A nanobody interface on a BrnT family toxin

The surface covered by the nanobody (VHH), on a BrnT family toxin from Alphaproteobacteria, comprised an exposed strand edge bearing acidic and aromatic side chains and an adjoining, largely hydrophobic patch of helix and loop. All structures and binding effects described here were predicted by computation, and none was measured in an experiment.

Target sequence: MDTPVDFEWDGGKAAANLAKHNVSFPFAAAVFLDPERVEFDASHDGDGEERRKAVGQIGPRLFTVVFTLRGDRVRLISARRSNRSEERRYGTC

Starting nanobody sequence: EVQLVESGGGVVQPGGSLRLSCAASGFTISDYYMYWYRQAAGIERELIASIDNNGIRAYVDSVKGRFTISRDNSENTMYLQMNSLRAEDTGLYYCASSNDYLTPMTLIPDYWGQGTLVTVSS

Predicted starting complex, target first:
């Protein structure tokens, strides 16, 4: 029994991500419904905020989402189709 | 025929609350992505909240924590509860949907409502 987690985004970043990757954040949030998704650290030096990456399935394809946790919300930072390296991570037992 | 009809707009003081409704006909709202957009004078419509077919809710920074998107499947109606309203929330509020015909991945809504005006003024 999971209570739905709310998501949030910066409007400018969402628009830029859509233009660059053709992936909307409302769509990409569904990565978090994949119980088989793989999450790992994606923090950069100097950010002051822990960033994470999730690789998960939406329909027949894998997507990679960069996010951070803000209290009870997930903040979406970027989203795109997964690359081959990320796909291999998803397939690792 | 698909129709989306917004209601609940009005004039309210800063700090006040409003609840917008989006009554849908011609489709079942729980099967699709549903959105609220806002348009202030002189700028393009911006997506402010979404609820997908799985019930996942998402919000832009400017409304997070103050606005809540929800739906009532028995009424086939989507809502936007707006609390702690600010002057910058003034604008036309539109509901929109992405149906199965087009994917929500590209964020191109298939249907739009007519808009309901929210004015936040002292």

Residues were numbered sequentially along each chain, without an antibody numbering scheme. In the starting model, binder R57 and Y59 of CDR2 and framework D61 paired their backbone with target F7 and W9. Binder I56 lay against target F7, A29, A30 and L33, while M105 of CDR3 met target V23, F27 and F63. Each design was made by replacements in the running best, initially the starting nanobody, and compared with it.

Design 1. Y59L, in CDR2, was predicted to impair binding severely. Leucine kept the backbone hydrogen bonds to target F7 and W9 but lost the tyrosine's contact with target D6, while binder D61 gained contact with W9. A broad aromatic ring may suit this place beside the strand better than a short, branched side chain. Tyrosine was retained.

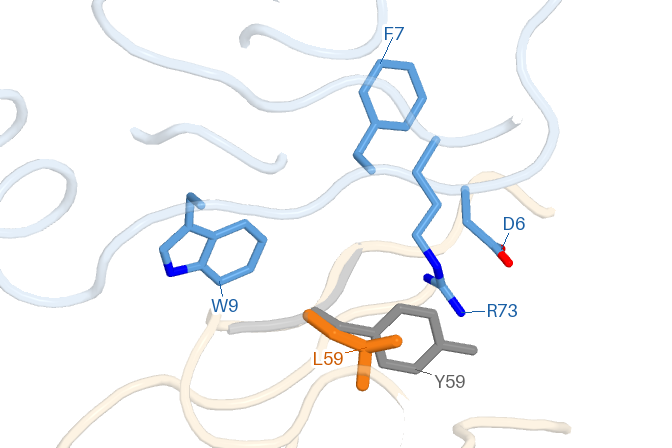
Y59L beside target D6, F7, W9 and R73, with the old side chain in gray, the new one in orange and target residues in blue. In every panel, a dashed line is a polar contact in that particular model; a bond that most other predictions lack is treated as absent in the text.

Design 2. With M105I in CDR3, the nanobody underperformed in silico and was set aside. Isoleucine still touched target V23, F27 and F63, and it added a hydrogen bond from its backbone to target S24. The contacts did not explain the loss, although branching close to the backbone may fit this hydrophobic site poorly.

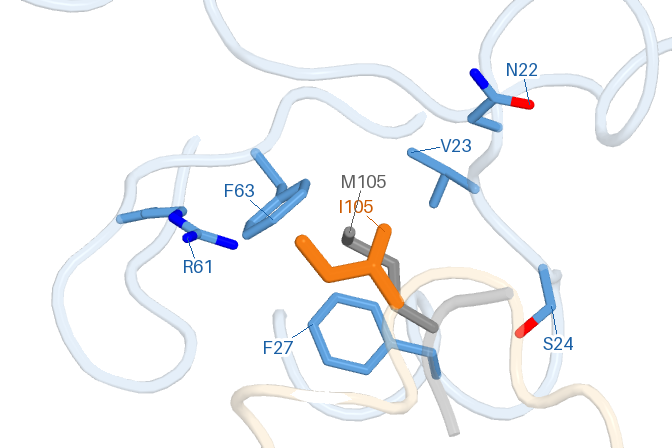
M105I among target V23, S24, F27 and F63.

Design 3. The CDR2 replacement A58Q underperformed by a wide margin in silico. Glutamine preserved alanine's contacts with target F7 and W9 and added hydrogen bonds to the backbone of target F25 and P26, but binder Y59 lost contact with target D6. The larger side chain may have crowded a closely fitted part of the interface, at a cost the new bonds could not repay. Alanine stayed.

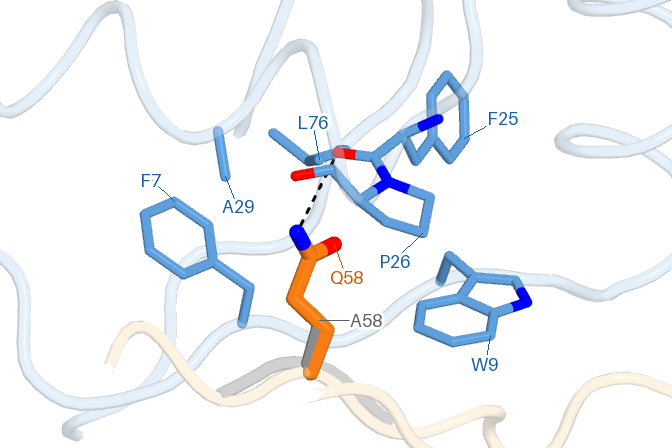
A58Q with target F7, W9, F25 and P26.

Design 4. For R57N, also in CDR2, binding was predicted to be greatly impaired. The backbone hydrogen bond to target F7 survived, but the short, neutral asparagine lost both the packing and the salt bridge that arginine made with target D6. This suggested that the acidic strand favored a long, positively charged partner here, and arginine was kept.

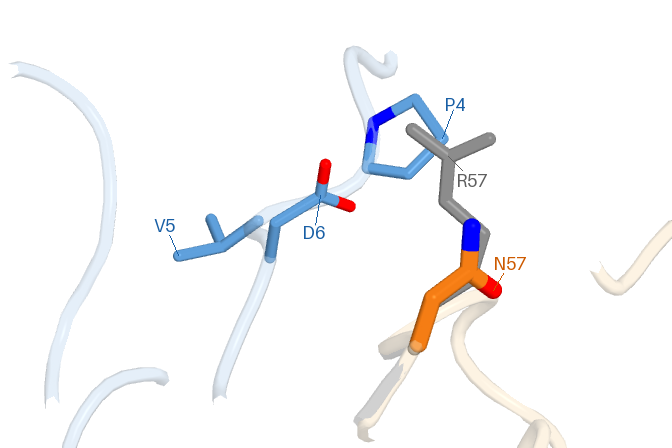
R57N near target P4, V5 and D6.

Design 5. M105Q, T106Q and L107S, made together in CDR3, underperformed heavily in silico and were discarded. Previously, M105 had occupied the site formed by target V23, F27 and F63, T106 had grazed target L18 and N22, and L107 had rested on target L18 and S24. The variant could not be placed reliably on the toxin, so its contacts were unknown. Loss of hydrophobic surface was a plausible cause, but no single replacement could be blamed.

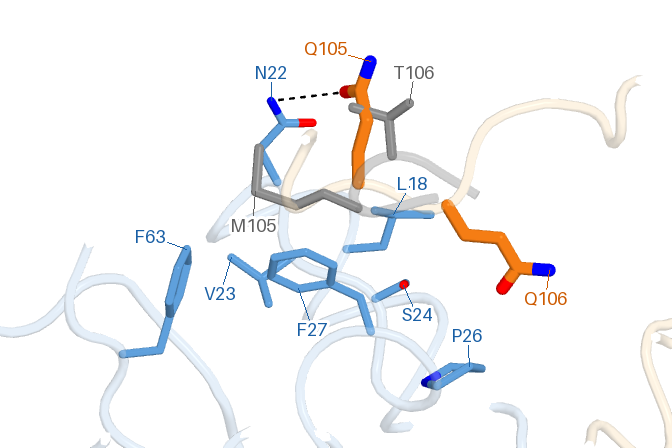
M105Q and T106Q with target L18, N22, V23, F27 and F63.

Design 6. The combination of Y35M, A58V and M105V, one in each CDR, was predicted to impair binding sharply. In the running best, Y35 had only brushed target P26, whereas A58 sat against target F7 and W9 and M105 against target V23, F27 and F63. No dependable bound arrangement emerged for the variant. Valine may have been too bulky at 58 or too short at 105, but the effects were inseparable, and none of the replacements was kept.

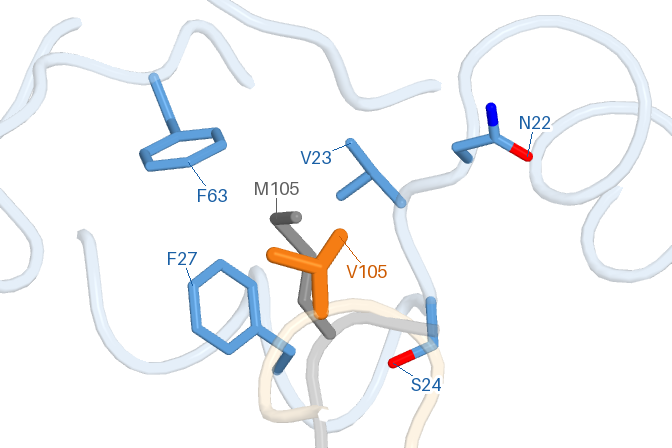
M105V beside target V23, S24, F27 and F63.

Design 7. I56P, in CDR2, underperformed the running best in silico. Proline held on to target F7 and L33 but no longer reached A29 and A30 in the target helix. Binder Y33 and Y59 also lost contact with target F27 and D6, respectively, although binder D61 gained contact with target W9 and D10. Reduced helix coverage or proline's constrained backbone may have been responsible. Isoleucine remained.

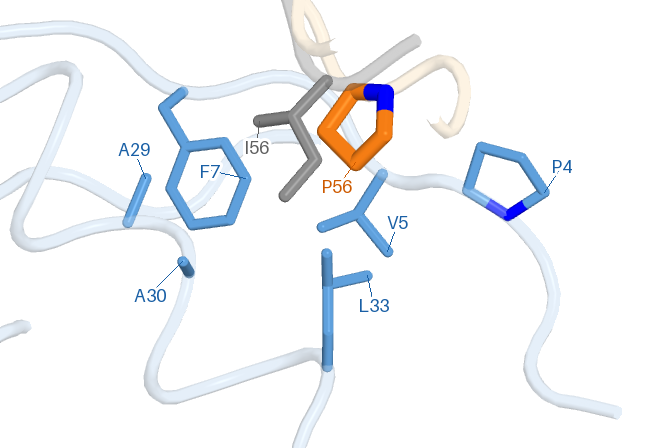
I56P against target F7, A29, A30 and L33.

Design 8. Y59K was predicted to impair binding and was not adopted. Like leucine, lysine maintained the backbone pairing with target F7 and W9 but lost contact with target D6, forming no salt bridge despite its charge. Among other shifts, binder R57 gained a backbone hydrogen bond to target V5 while losing its packing against D6, and binder K64 approached the like-charged target R73. The result again suggested a preference for a ring at 59.

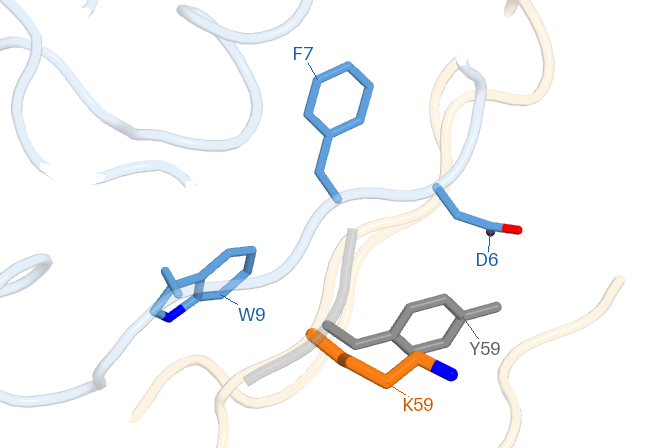
Y59K alongside target D6, F7 and W9.

Design 9. Combining R57A and Y59W in CDR2 with P104Y in CDR3 gave a design that underperformed in silico. Alanine gave up the salt bridge and packing with target D6, whereas tryptophan preserved the contacts of Y59. Y104 added contacts with target P26 and F27, including a hydrogen bond to the P26 backbone, and binder Y101 engaged target F27 and I58. The lost salt bridge may have outweighed these gains, consistent with design 4, though it was not isolated here. The running best was unchanged.

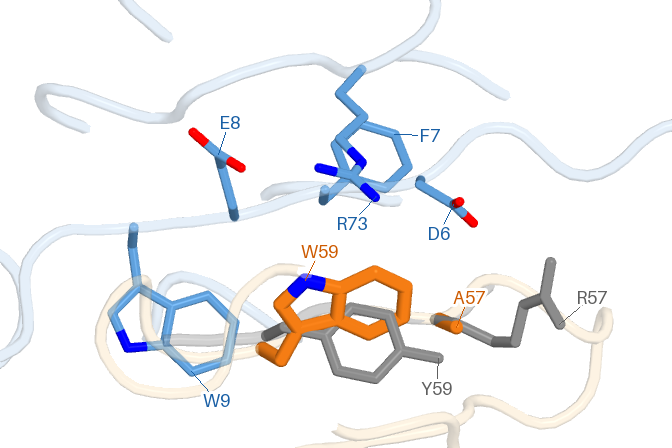
Y59W and R57A along target D6, F7, E8 and W9.

Design 10. I108T, in CDR3, outperformed the starting nanobody in silico and became the running best. Neither isoleucine nor threonine made a persistent target contact, but binder Y101 gained one with target P60. The smaller, more polar residue may have helped indirectly, by altering how the loop settled.

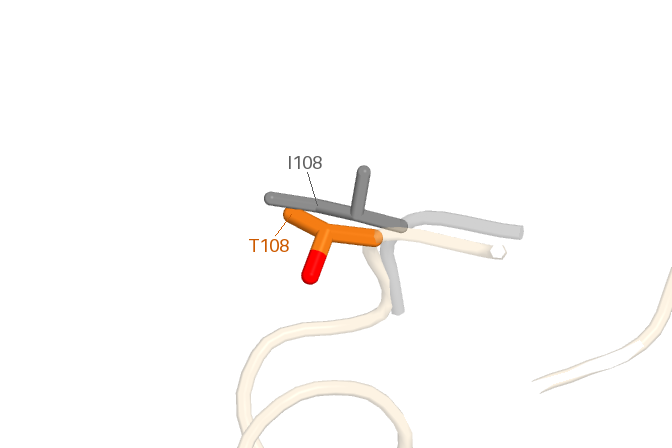
I108T, with no target residue near enough to be drawn.

Design 11. S50R, in CDR2, was predicted to impair binding greatly. Serine had lain against target P26, and with arginine the model found no trustworthy position for the nanobody. There was probably too little room for a long, charged side chain against the proline ring. Serine was retained.

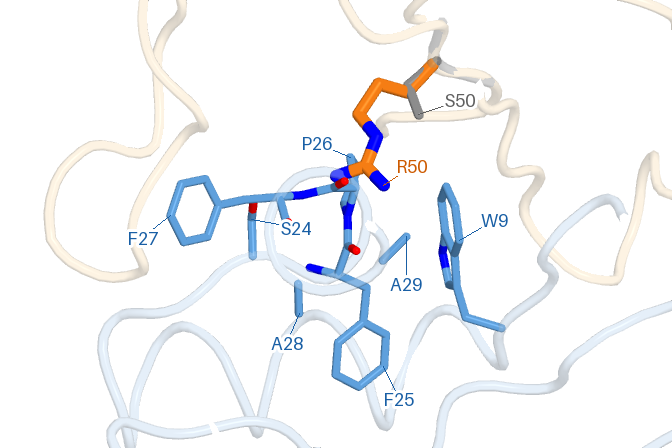
S50R overlaid on the earlier design's pose, with target W9, F25, P26 and F27.

Design 12. A58K, Y59I and M105S together underperformed drastically in silico and were dropped. The original residues had supported both the strand contact, at target D6, F7 and W9, and the hydrophobic site around target F27. The new complex was too uncertain for contacts to be assigned. Crowding at 58, loss of the ring at 59 and a small polar residue at 105 could each have contributed.

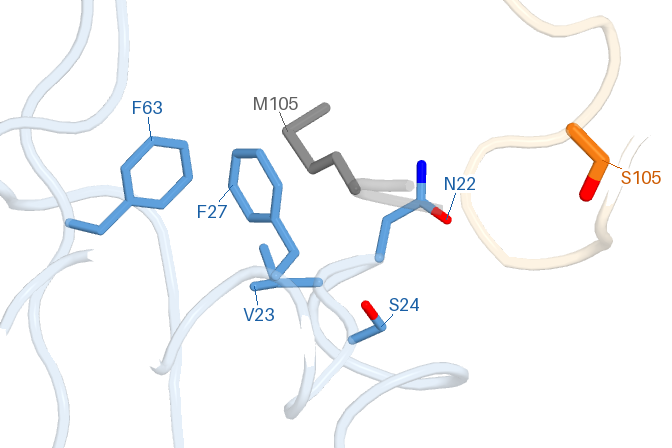
M105S overlaid on the earlier design's pose, with target V23, S24, F27 and F63.

Design 13. Y101M, in CDR3, left predicted binding essentially unchanged. Tyrosine had contacted target F27, I58 and P60, whereas methionine only skimmed F27. Those ring contacts therefore seemed to contribute little net benefit in this background. With no clear gain from the replacement, the running best kept tyrosine.

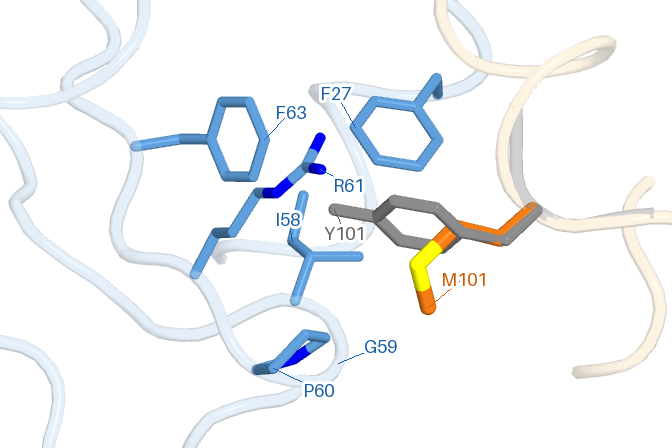
Y101M near target F27, I58 and P60.

Design 14. A large impairment of binding was predicted for Y33W, I56L and M105A, spread across the CDRs. Beforehand, binder Y33 had touched target F27, I56 had bridged target F7 and the helix, and M105 had met target V23, F27 and F63. The variant had no reliably modelled binding mode. Alanine may have left the site at 105 underfilled, or tryptophan may have crowded F27. The set was not carried forward.

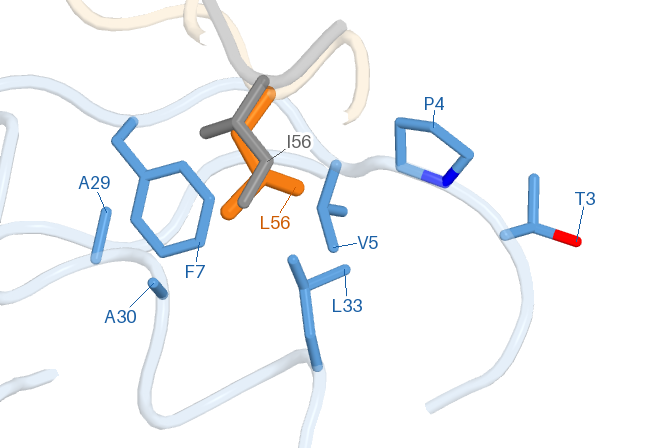
I56L with target F7, A29, A30 and L33.

Design 15. I56L in CDR2, with L102E and M105L in CDR3, was predicted to improve binding, and this design became the running best. L56 retained target F7, A29 and L33 but not A30, and L105 reproduced methionine's contacts. Where L102 had lacked a stable partner, glutamate formed a salt bridge with target R61, which binder Y101 now also touched. The charge pair was a plausible source of the gain, but no replacement was tested alone. Binder Y59 lost contact with target D6, so that contact alone probably did not explain the earlier results at 59.

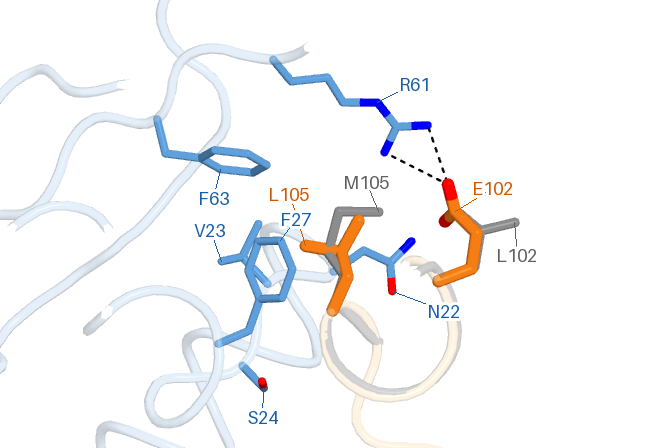
M105L and L102E with target V23, F27, R61 and F63.

Design 16. The CDR3 replacement P104I outperformed the running best in silico and was carried forward. Like proline in that background, isoleucine touched target F27 and hydrogen-bonded through its backbone to target S24. Binder L105 gained a further hydrogen bond to S24, while binder Y33 lost contact with F27. Releasing proline's constraint may have let the loop sit better against S24 while keeping a hydrophobic group on F27.

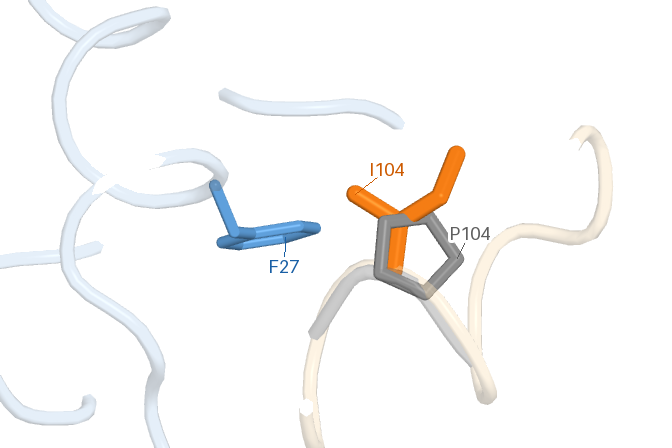
P104I beside target F27.

Design 17. With L105F, predicted binding was impaired, and leucine stayed. Phenylalanine kept target V23, F27 and F63 and also reached target N22, but the additional hydrogen bond to target S24 disappeared. Binder Y101 and E102 both lost their interactions with target R61, including the salt bridge. The bulkier ring may have displaced the neighboring part of CDR3.

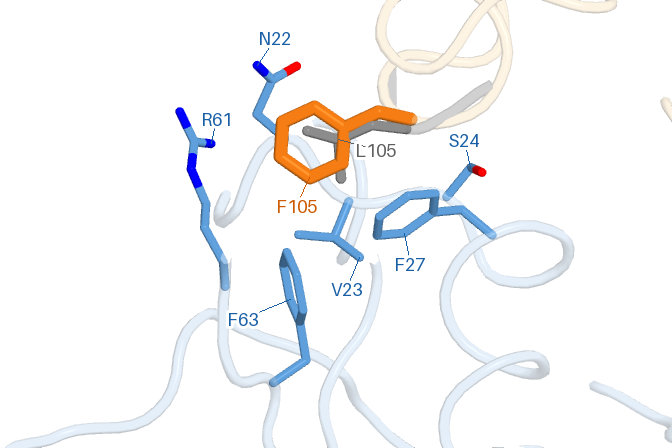
L105F among target N22, V23, F27, R61 and F63.

Design 18. L107G, in CDR3, performed about as well as the running best in silico and was not adopted. Leucine had rested on target L18 and S24, whereas glycine made only glancing contact with S24. This side chain thus appeared dispensable, unless added loop flexibility offset its loss.

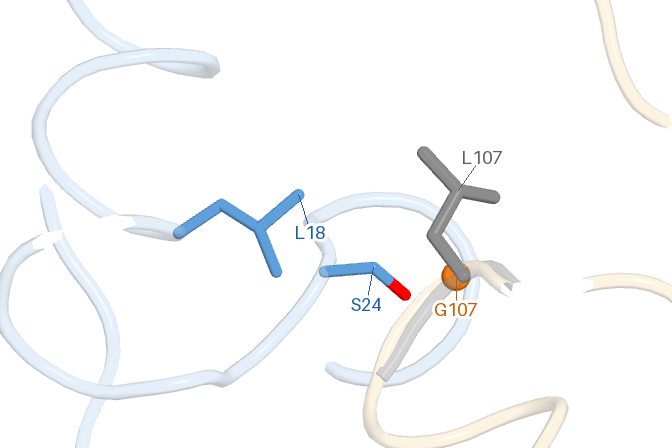
L107G next to target L18 and S24.

The overall best was design 16, which carried I56L, L102E, P104I, M105L and I108T. It far outperformed the starting nanobody in silico, and its interface was predicted with confidence.

Final nanobody sequence: EVQLVESGGGVVQPGGSLRLSCAASGFTISDYYMYWYRQAAGIERELIASIDNNGLRAYVDSVKGRFTISRDNSENTMYLQMNSLRAEDTGLYYCASSNDYETILTLTPDYWGQGTLVTVSS

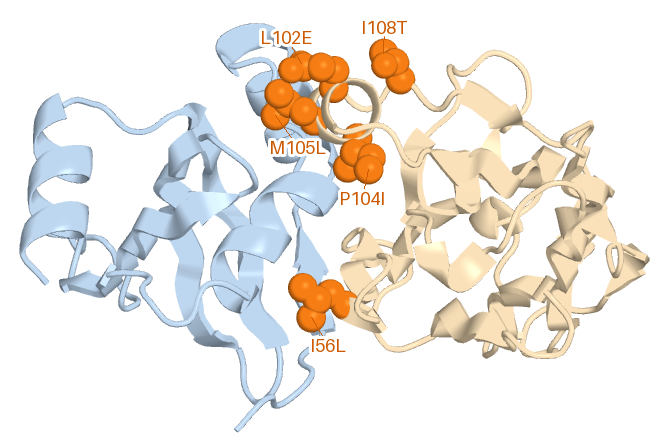
The whole final complex, with the target in pale blue, the binder in pale orange and the side chains that differ from the start as orange spheres.

Taken together, the predictions favored a binder that paired its backbone with the target strand at F7 and W9 and backed that pairing with suitable side chains: arginine at binder position 57 for target D6, a small alanine at 58 and an aromatic residue at 59. Preserved backbone bonds alone were not sufficient. Against the target helix, the models favored a small residue at binder position 50 and isoleucine or leucine at 56.

In CDR3, the predictions favored leucine or methionine at 105 for target V23, F27 and F63, isoleucine over proline at 104, and backbone hydrogen bonds to target S24. Glutamate at 102, facing target R61, was favored as part of a combination, and threonine at 108 apparently helped indirectly. Binder positions 101 and 107 tolerated lost contacts where tested. The changes to avoid, by these predictions, were long side chains at 50 or 58, proline at 56, loss of the charge at 57 or the ring at 59, and isoleucine or phenylalanine at 105. Small or polar residues at 105 also appeared unfavorable, although they were seen only alongside other replacements.